A histidine stood out at this site, its ring flanked by the small polar side chains of a row of strands. It belonged to the target, an FHA domain-containing protein from Nocardia, and the binder was a nanobody. All structures and binding effects described here came from model predictions, and none was measured in an experiment.

The target sequence: MRKGDAMAIGTFSYTDADGNGRVLTDPIDTIAYNVQLWMDAEVVNHTDTTAWLHEAEDGDGCSRPLAPGDRIQLGDLVSSVVFG

The starting nanobody, numbered sequentially along its chain: QVQLVESGGGVVQTGDSLMLSCTVSGHTSGVNAVGWFRQTPRKQREFVAAILTASDETIYGNSVKGRFTVSRDNAKNMVYLRMNSLKPEDTAVYFCAVTLPREFQVGKPSEYDYWGQGTQVTVSS

Computed backbone of the complex, before any changes:
Amino acid sequence: MRKGDAMAIGTFSYTDADGNGRVLTDPIDTIAYNVQLWMDAEVVNHTDTTAWLHEAEDGDGCSRPLAPGDRIQLGDLVSSVVFG
Amino acid sequence: QVQLVESGGGVVQTGDSLMLSCTVSGHTSGVNAVGWFRQTPRKQREFVAAILTASDETIYGNSVKGRFTVSRDNAKNMVYLRMNSLKPEDTAVYFCAVTLPREFQVGKPSEYDYWGQGTQVTVSS
């Protein structure tokens, strides 16, 4: 754990490629969490920090925000999430 | 080191409501979710509902969404499952369970570390 990194407090939940719900609790800001989210997956950001949904792994590619408290049903592939 | 005890099961009629309770005790500071599952003799355990302790977010299985509500009483270390508009298809043994990892699949029984013994719910037509 890097000294000085903040955490997004709360939970980030999503449906994975197999249709199973997954949860990230208190994710670390600025760290890329690699995921495989298909279109029509439901994503919920119940953290206090914006979740940036990236089309490529490792926080690469185009991104779009999901604000604290928001949920979205995806219309395209999301391969990583970065908080902050 | 977490103990779970379900209560509140019984025999009810189609359309009735019933509330199940789960007492969660022991070393509970590391619990990241409390989930409800149910099982019939011919099927694998089915995810019913969960409450996430860090956010109080609730997640429901598709077959119960809109009819069941999970809630938590933080002061009592109790988790409840309120079941409305019960159907014969809801007949099952209901289990509560907890998961300790911060990252987990909420609907997957193998992700849950401690389980209660279960309580029977029977819904008559």
């Amino acid at each position: 754990m890097r000294k000085g990194d903040a955490m997004a407090i709360g939970t980030f939940s999503y449906t994975d490629a197999d249709g199973n719900g997954r949860v990230l609790t208190d994710p670390i800001d600025t760290i890329a969490y690699n995921v495989q989210l298909w279109m029509d997956a439901e994503v919920v950001n119940h953290t206090d920090t914006t979740a940036w949904l990236h089309e490529a792994e490792d926080g690469d590619g185009c991104s779009r925000p999901l604000a604290p408290g928001d949920r979205i049903q995806l219309g395209d592939l999301v391969s990583s999430v970065v908080f902050g | 080191q977490v103990q779970l005890v379900e209560s509140g099961g019984g025999v009810v009629q189609t359309g009735d409501s019933l509330m199940l309770s789960c007492t969660v005790s022991g070393h509970t500071s590391g619990v990241n979710a409390v989930g409800w599952f149910r099982q019939t003799p011919r099927k694998q355990r089915e995810f019913v509902a969960a409450i996430l302790t860090a956010s109080d977010e609730t997640i429901y299985g598709n077959s119960v969404k809109g009819r069941f509500t999970v809630s938590r009483d933080n002061a009592k270390n109790m988790v409840y499952l309120r079941m409305n508009s019960l159907k014969p298809e809801d007949t099952a043994v209901y289990f509560c369970a907890v998961t300790l990892p911060r990252e987990f699949q909420v609907g997957k029984p193998s992700e849950y570390d401690y389980w209660g013994q279960g309580t029977q719910v029977t819904v008559s037509s």

The nanobody's CDR2 loop met that histidine, H46, along with target G10, T11, S13 and V23. Its CDR3 ran beside a target strand, pairing backbone to backbone at G21, V23 and T25. A script chose the replacements, and each variant was compared with the parent sequence, meaning the best design up to that point.

## Variant 1: position 54

We began in CDR2 with A54->L, where the alanine had rested against target G10. The predicted effect was negative. No reliable pose emerged, perhaps because a spot so close to the target backbone left little room for leucine.

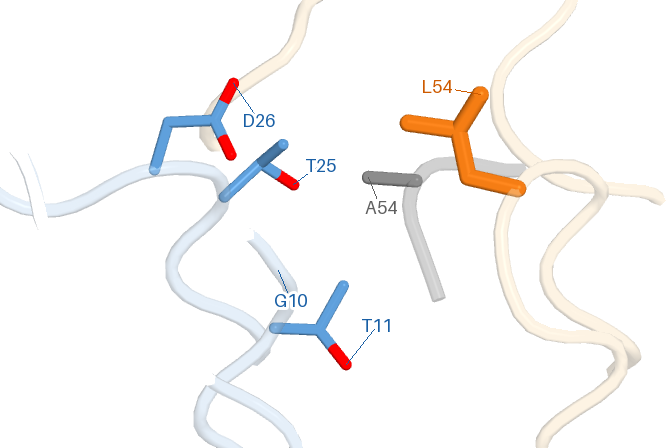
A54->L near target G10 and T11, with the old side chain in gray, the new one in orange and target residues in blue. Each close-up shows one of several predicted models, with close polar atoms joined by dashes; the discussion ignores those that don't recur across predictions.

## Variant 2: position 52

L52->N replaced a CDR2 leucine that lay against target T11 and V23. This had a negative predicted effect, and the binder could not be placed with confidence. A polar amide was probably a poor partner for the valine and the threonine's methyl group.

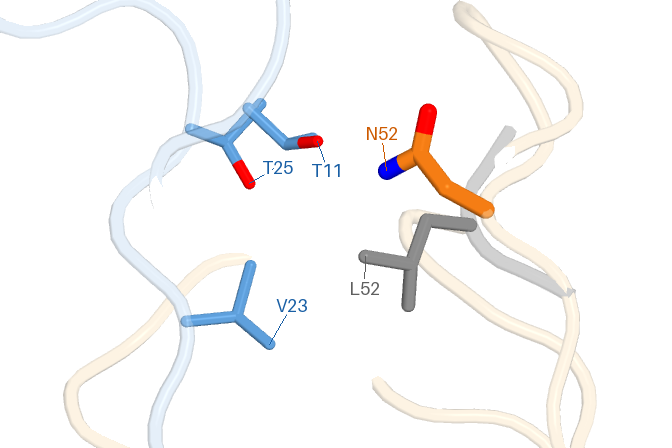
L52->N, overlaid on the parent's pose, with target T11 and V23.

## Variant 3: positions 54 and 57

A54->T + E57->K changed the alanine at target G10 and a CDR2 glutamate that hydrogen-bonded to target T11, S13 and H46. The prediction came out negative, with no dependable pose. Lysine cannot accept hydrogen bonds as a carboxylate does, though threonine's extra bulk may also have mattered.

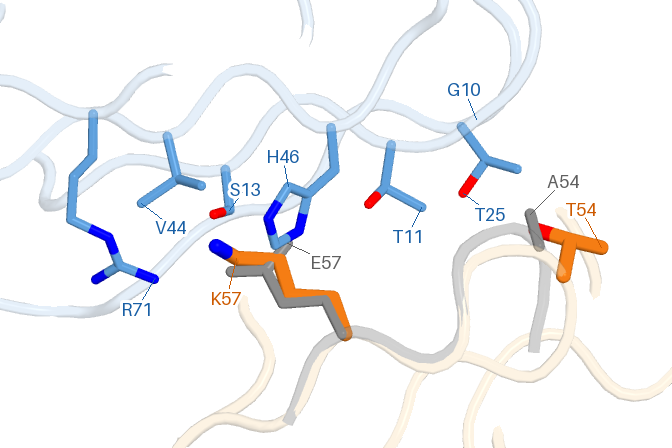
A54->T + E57->K, overlaid on the parent's pose, with target G10, T11, S13 and H46.

## Variant 4: position 52

L52->D returned to the leucine covering target T11 and V23. Its predicted effect was negative, and the binding geometry was uncertain. Burying a charge against that largely nonpolar patch would likely have been costly.

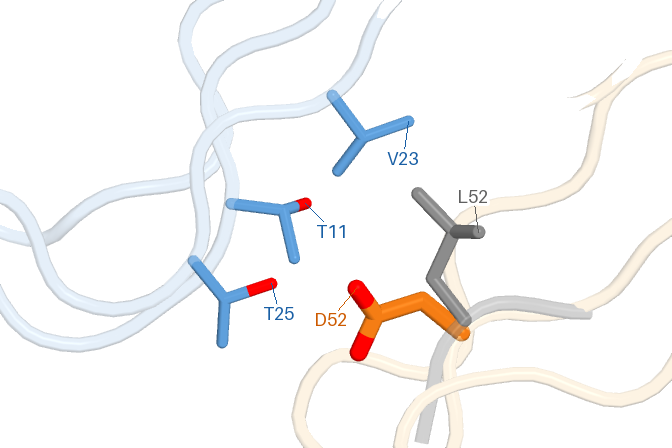
L52->D, superimposed on the parent's pose, beside target T11 and V23.

## Variant 5: position 52

L52->V put a shorter hydrocarbon at the same contact with target T11 and V23. The predicted effect was negative, again without a trustworthy pose. Nonpolar character alone was apparently insufficient, suggesting that leucine's reach or shape counted too.

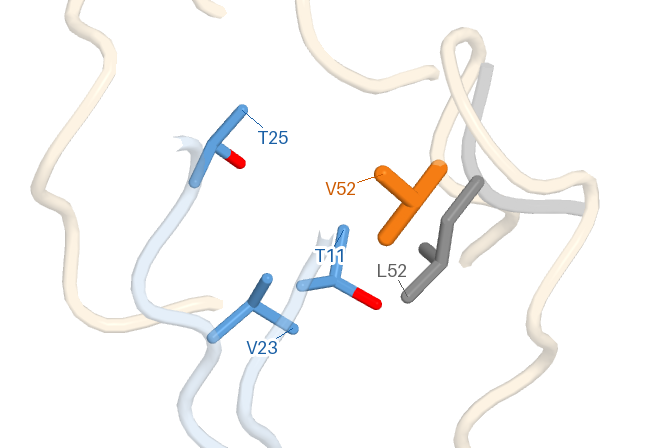
L52->V with target T11, V23 and T25.

## Variant 6: positions 32 and 57

N32->L + E57->T altered a CDR1 asparagine that grazed target T25 and the glutamate bonded to target T11, S13 and H46. Together they had a negative predicted effect and left the pose unresolved. Threonine may have been too short for those bonds, but its share could not be separated from the leucine's.

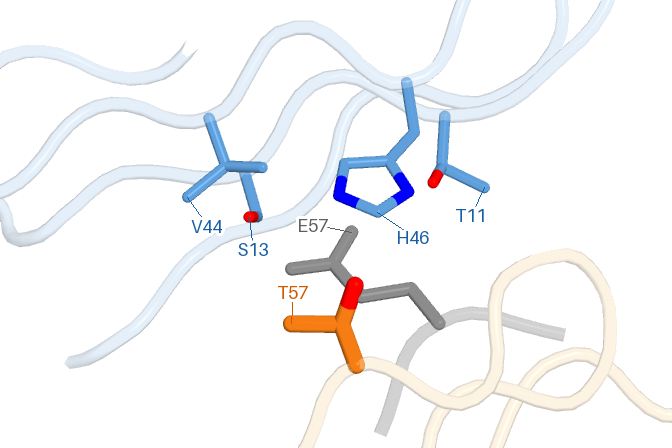
E57->T with target T11, S13 and H46.

## Variant 7: positions 52 and 102

L52->S + R102->E replaced the leucine over target T11 and V23 and a CDR3 arginine that hydrogen-bonded to the target backbone at T25 and D26. The effect on predicted binding was negative, and no convincing complex formed. Serine offered little nonpolar surface, and glutamate may have been repelled by target D26.

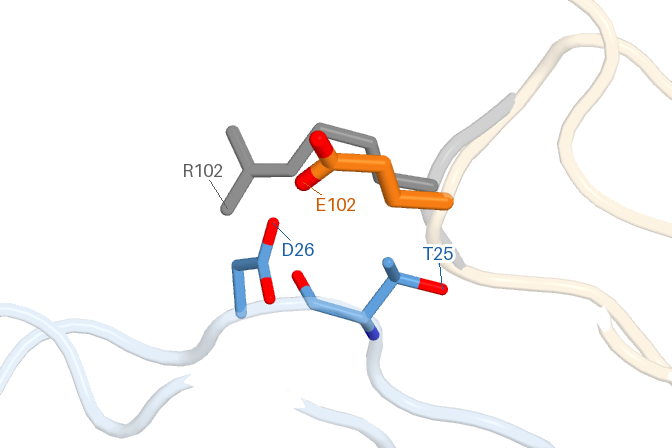
R102->E, overlaid on the parent's pose, beside target T25 and D26.

## Variant 8: positions 52, 59 and 103

In L52->N + I59->Y + E103->V, the old leucine had met target T11 and V23, the CDR2 isoleucine had brushed target V23, and the CDR3 glutamate had leaned on target L24. The predicted effect was negative, with the placement in doubt. Since L52->N had been unfavorable alone, we learned little about its companions.

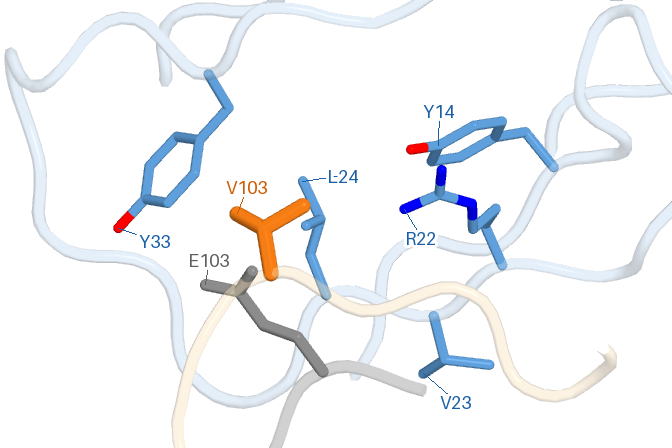
E103->V with target V23, L24 and Y33.

## Variant 9: positions 57 and 105

E57->D + Q105->I changed the glutamate bonded to target T11, S13 and H46, and a CDR3 glutamine that hydrogen-bonded to target N20 and lay against N20 and R22. The predicted effect was large and positive, and this became the parent sequence.

D57 kept the bonds to target T11 and H46 but lost the one to S13. I105 gave up its hydrogen bond while staying against target N20 and R22. The lost bonds could not explain the gain. The shorter carboxylate may have been easier to hold in place, or isoleucine's preference for strands may have steadied CDR3, but neither replacement was tested alone.

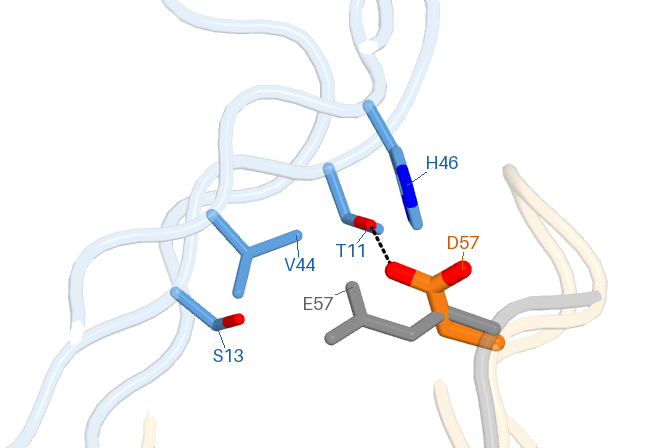
E57->D with target T11, S13 and H46.

## Variant 10: positions 52 and 104

L52->F + F104->W enlarged both the leucine at target T11 and V23 and a CDR3 phenylalanine that lay on V23 and paired with its backbone. The predicted effect was strongly negative, and no credible pose remained. Larger rings may have crowded their shared valine.

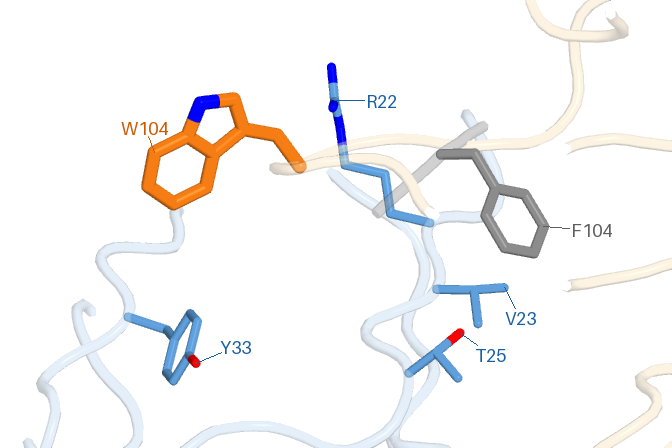
F104->W, superimposed on the parent's pose, with target R22, V23 and T25.

## Variant 11: positions 32 and 104

N32->P + F104->P put prolines in place of the asparagine, which now rested on target T25, and the phenylalanine paired with target V23. A large negative effect was predicted, with no settled pose. Proline lacks a backbone NH, so it plausibly disrupted the pairing at 104, although it could also have distorted CDR1.

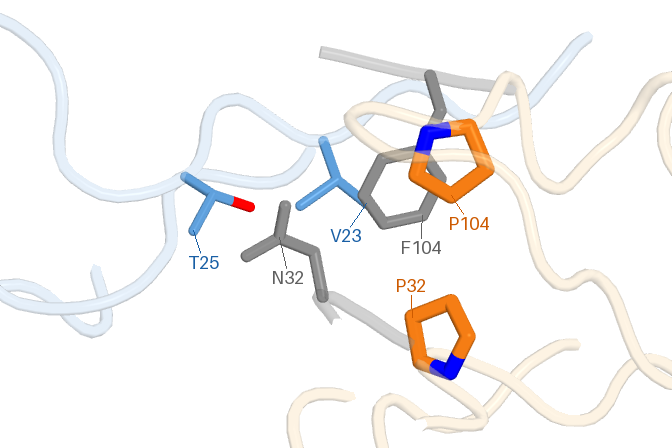
N32->P + F104->P with target V23 and T25.

## Variant 12: positions 55 and 105

S55->Y + I105->H replaced a CDR2 serine hydrogen-bonded to target T11 and the isoleucine against target N20 and R22. The prediction was sharply negative and the docking uncertain. Tyrosine's hydroxyl sits far beyond serine's, and histidine may have fitted less well beside the target arginine. Either could have been responsible.

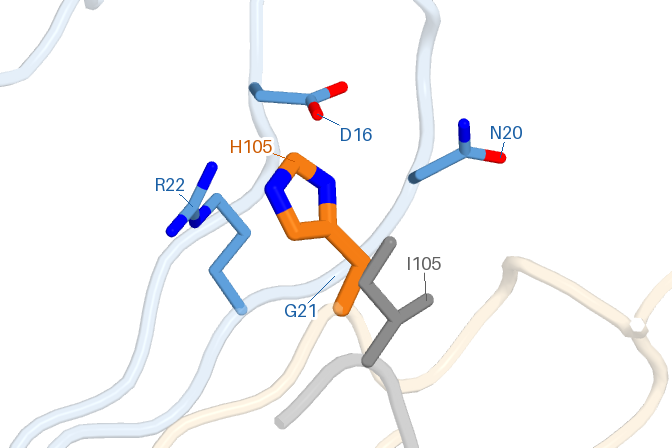
I105->H with target N20, G21 and R22.

## Variant 13: positions 52 and 104

L52->M + F104->I reshaped the leucine and phenylalanine that both contacted target V23. Their predicted effect was heavily negative, and the binder found no reliable position. Both newcomers were hydrophobic, which again suggested that shape mattered around this valine.

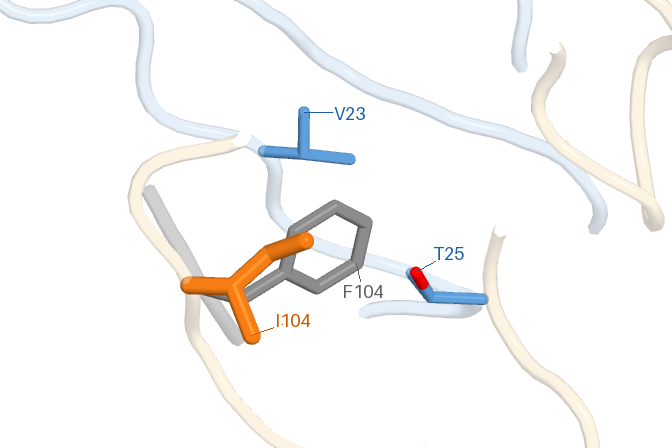
F104->I, overlaid on the parent's pose, beside target V23 and T25.

## Variant 14: positions 54, 57 and 103

A54->N + D57->S + E103->M changed the alanine at target G10, the aspartate bonded to target T11 and H46, and the glutamate now touching target L24 and Y33. The predicted effect was negative by a wide margin, without a dependable pose. Added bulk at 54 and the missing carboxylate at 57 were plausible causes, while methionine's part stayed unknown.

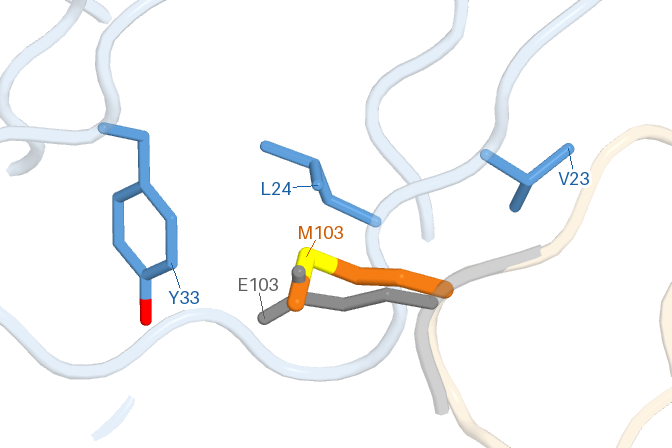
E103->M, superimposed on the parent's pose, with target V23, L24 and Y33.

## Variant 15: position 102

R102->Y replaced the arginine that lay against target T25 and hydrogen-bonded to the backbone of T25 and D26. The predicted effect was positive, and the tyrosine joined the parent sequence.

Y102 still rested on target T25 and kept its own backbone's bonds to that residue, while the arginine's other bonds disappeared. Those were evidently dispensable, and a rigid ring may have covered the threonine better than a flexible chain.

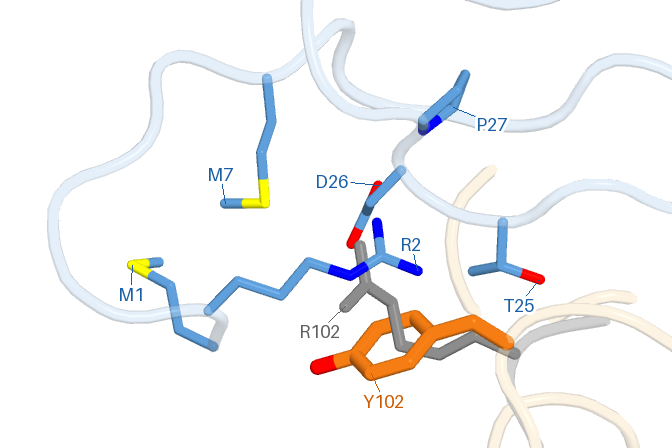
R102->Y with target R2, T25 and D26.

## Variant 16: positions 52, 57 and 104

L52->M + D57->N + F104->M altered both hydrophobic side chains on target V23 and the aspartate bonded to target T11 and H46. This combination had a strongly negative predicted effect, and its pose was unresolved. Flexible methionines may have fitted the valine poorly, or the neutral amide may have weakened the polar contacts.

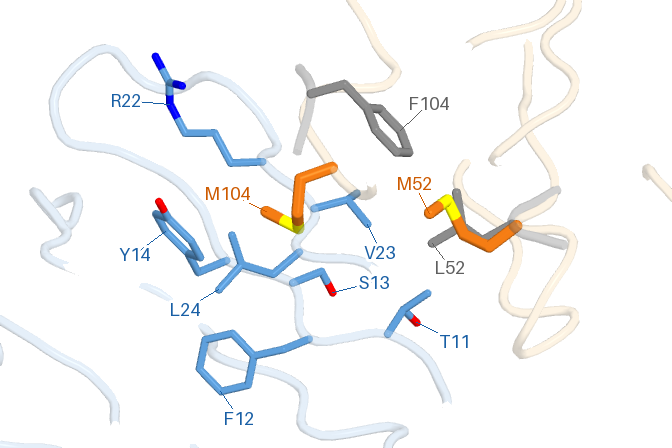
L52->M + F104->M, overlaid on the parent's pose, with target T11 and V23.

## Variant 17: positions 28, 58 and 101

T28->I + T58->E + P101->R made a replacement in each of CDR1, CDR2 and CDR3, at residues with no consistent target contact. The effect was predicted to be positive, and all were carried forward.

R101 only skimmed target T25, while I28 and E58 still made no lasting contact. The contacts did not explain the gain, which might have come from altered loop conformations.

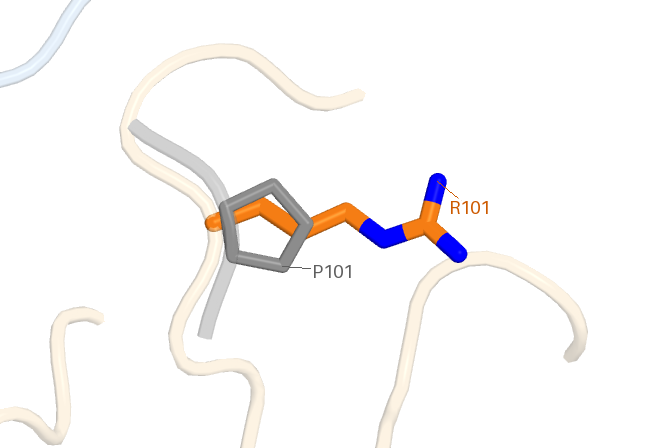
P101->R, with no target residue close enough to be drawn.

## The design and its target

The best design combined T28->I + E57->D + T58->E + P101->R + R102->Y + Q105->I. It had a confidently modelled interface, in which Y102 also touched target R2, and its predicted improvement over the start was large.

Its sequence: QVQLVESGGGVVQTGDSLMLSCTVSGHISGVNAVGWFRQTPRKQREFVAAILTASDDEIYGNSVKGRFTVSRDNAKNMVYLRMNSLKPEDTAVYFCAVTLRYEFIVGKPSEYDYWGQGTQVTVSS

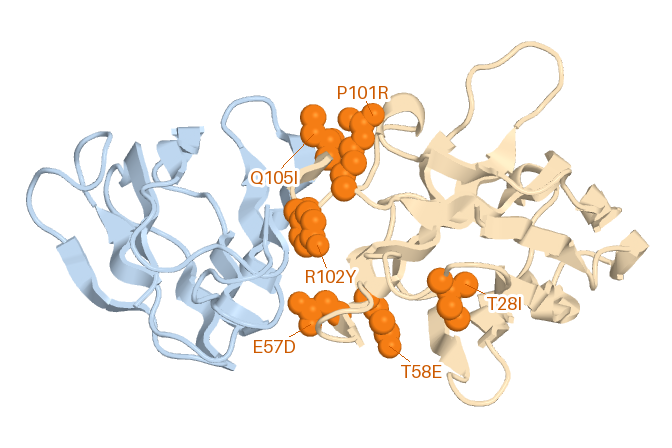
The final complex, with the target in pale blue, the binder in pale orange and side chains that differ from the start as orange spheres.

The predictions favored a CDR3 whose backbone, at 102, 104 and 106, paired with target T25, V23 and G21. Along that stretch they preferred tyrosine at 102 and retained E103 against target L24 and Y33, and phenylalanine at 104 on target V23. Isoleucine at 105, against target N20 and R22, was favored together with aspartate at 57.

In CDR2, the preferred side chains were leucine at 52 over target T11 and V23, a small alanine at 54 beside target G10, serine at 55 bonded to target T11, and a short carboxylate at 57 facing target T11 and H46.

The clearest things to avoid were polar or shorter side chains at 52 and bulk at 54. On weaker evidence, drawn from combined replacements, the predictions also discouraged removing the acid at 57, adding one at 102, or exchanging F104, whether for another hydrophobic residue or for a proline likely to interrupt the backbone pairing.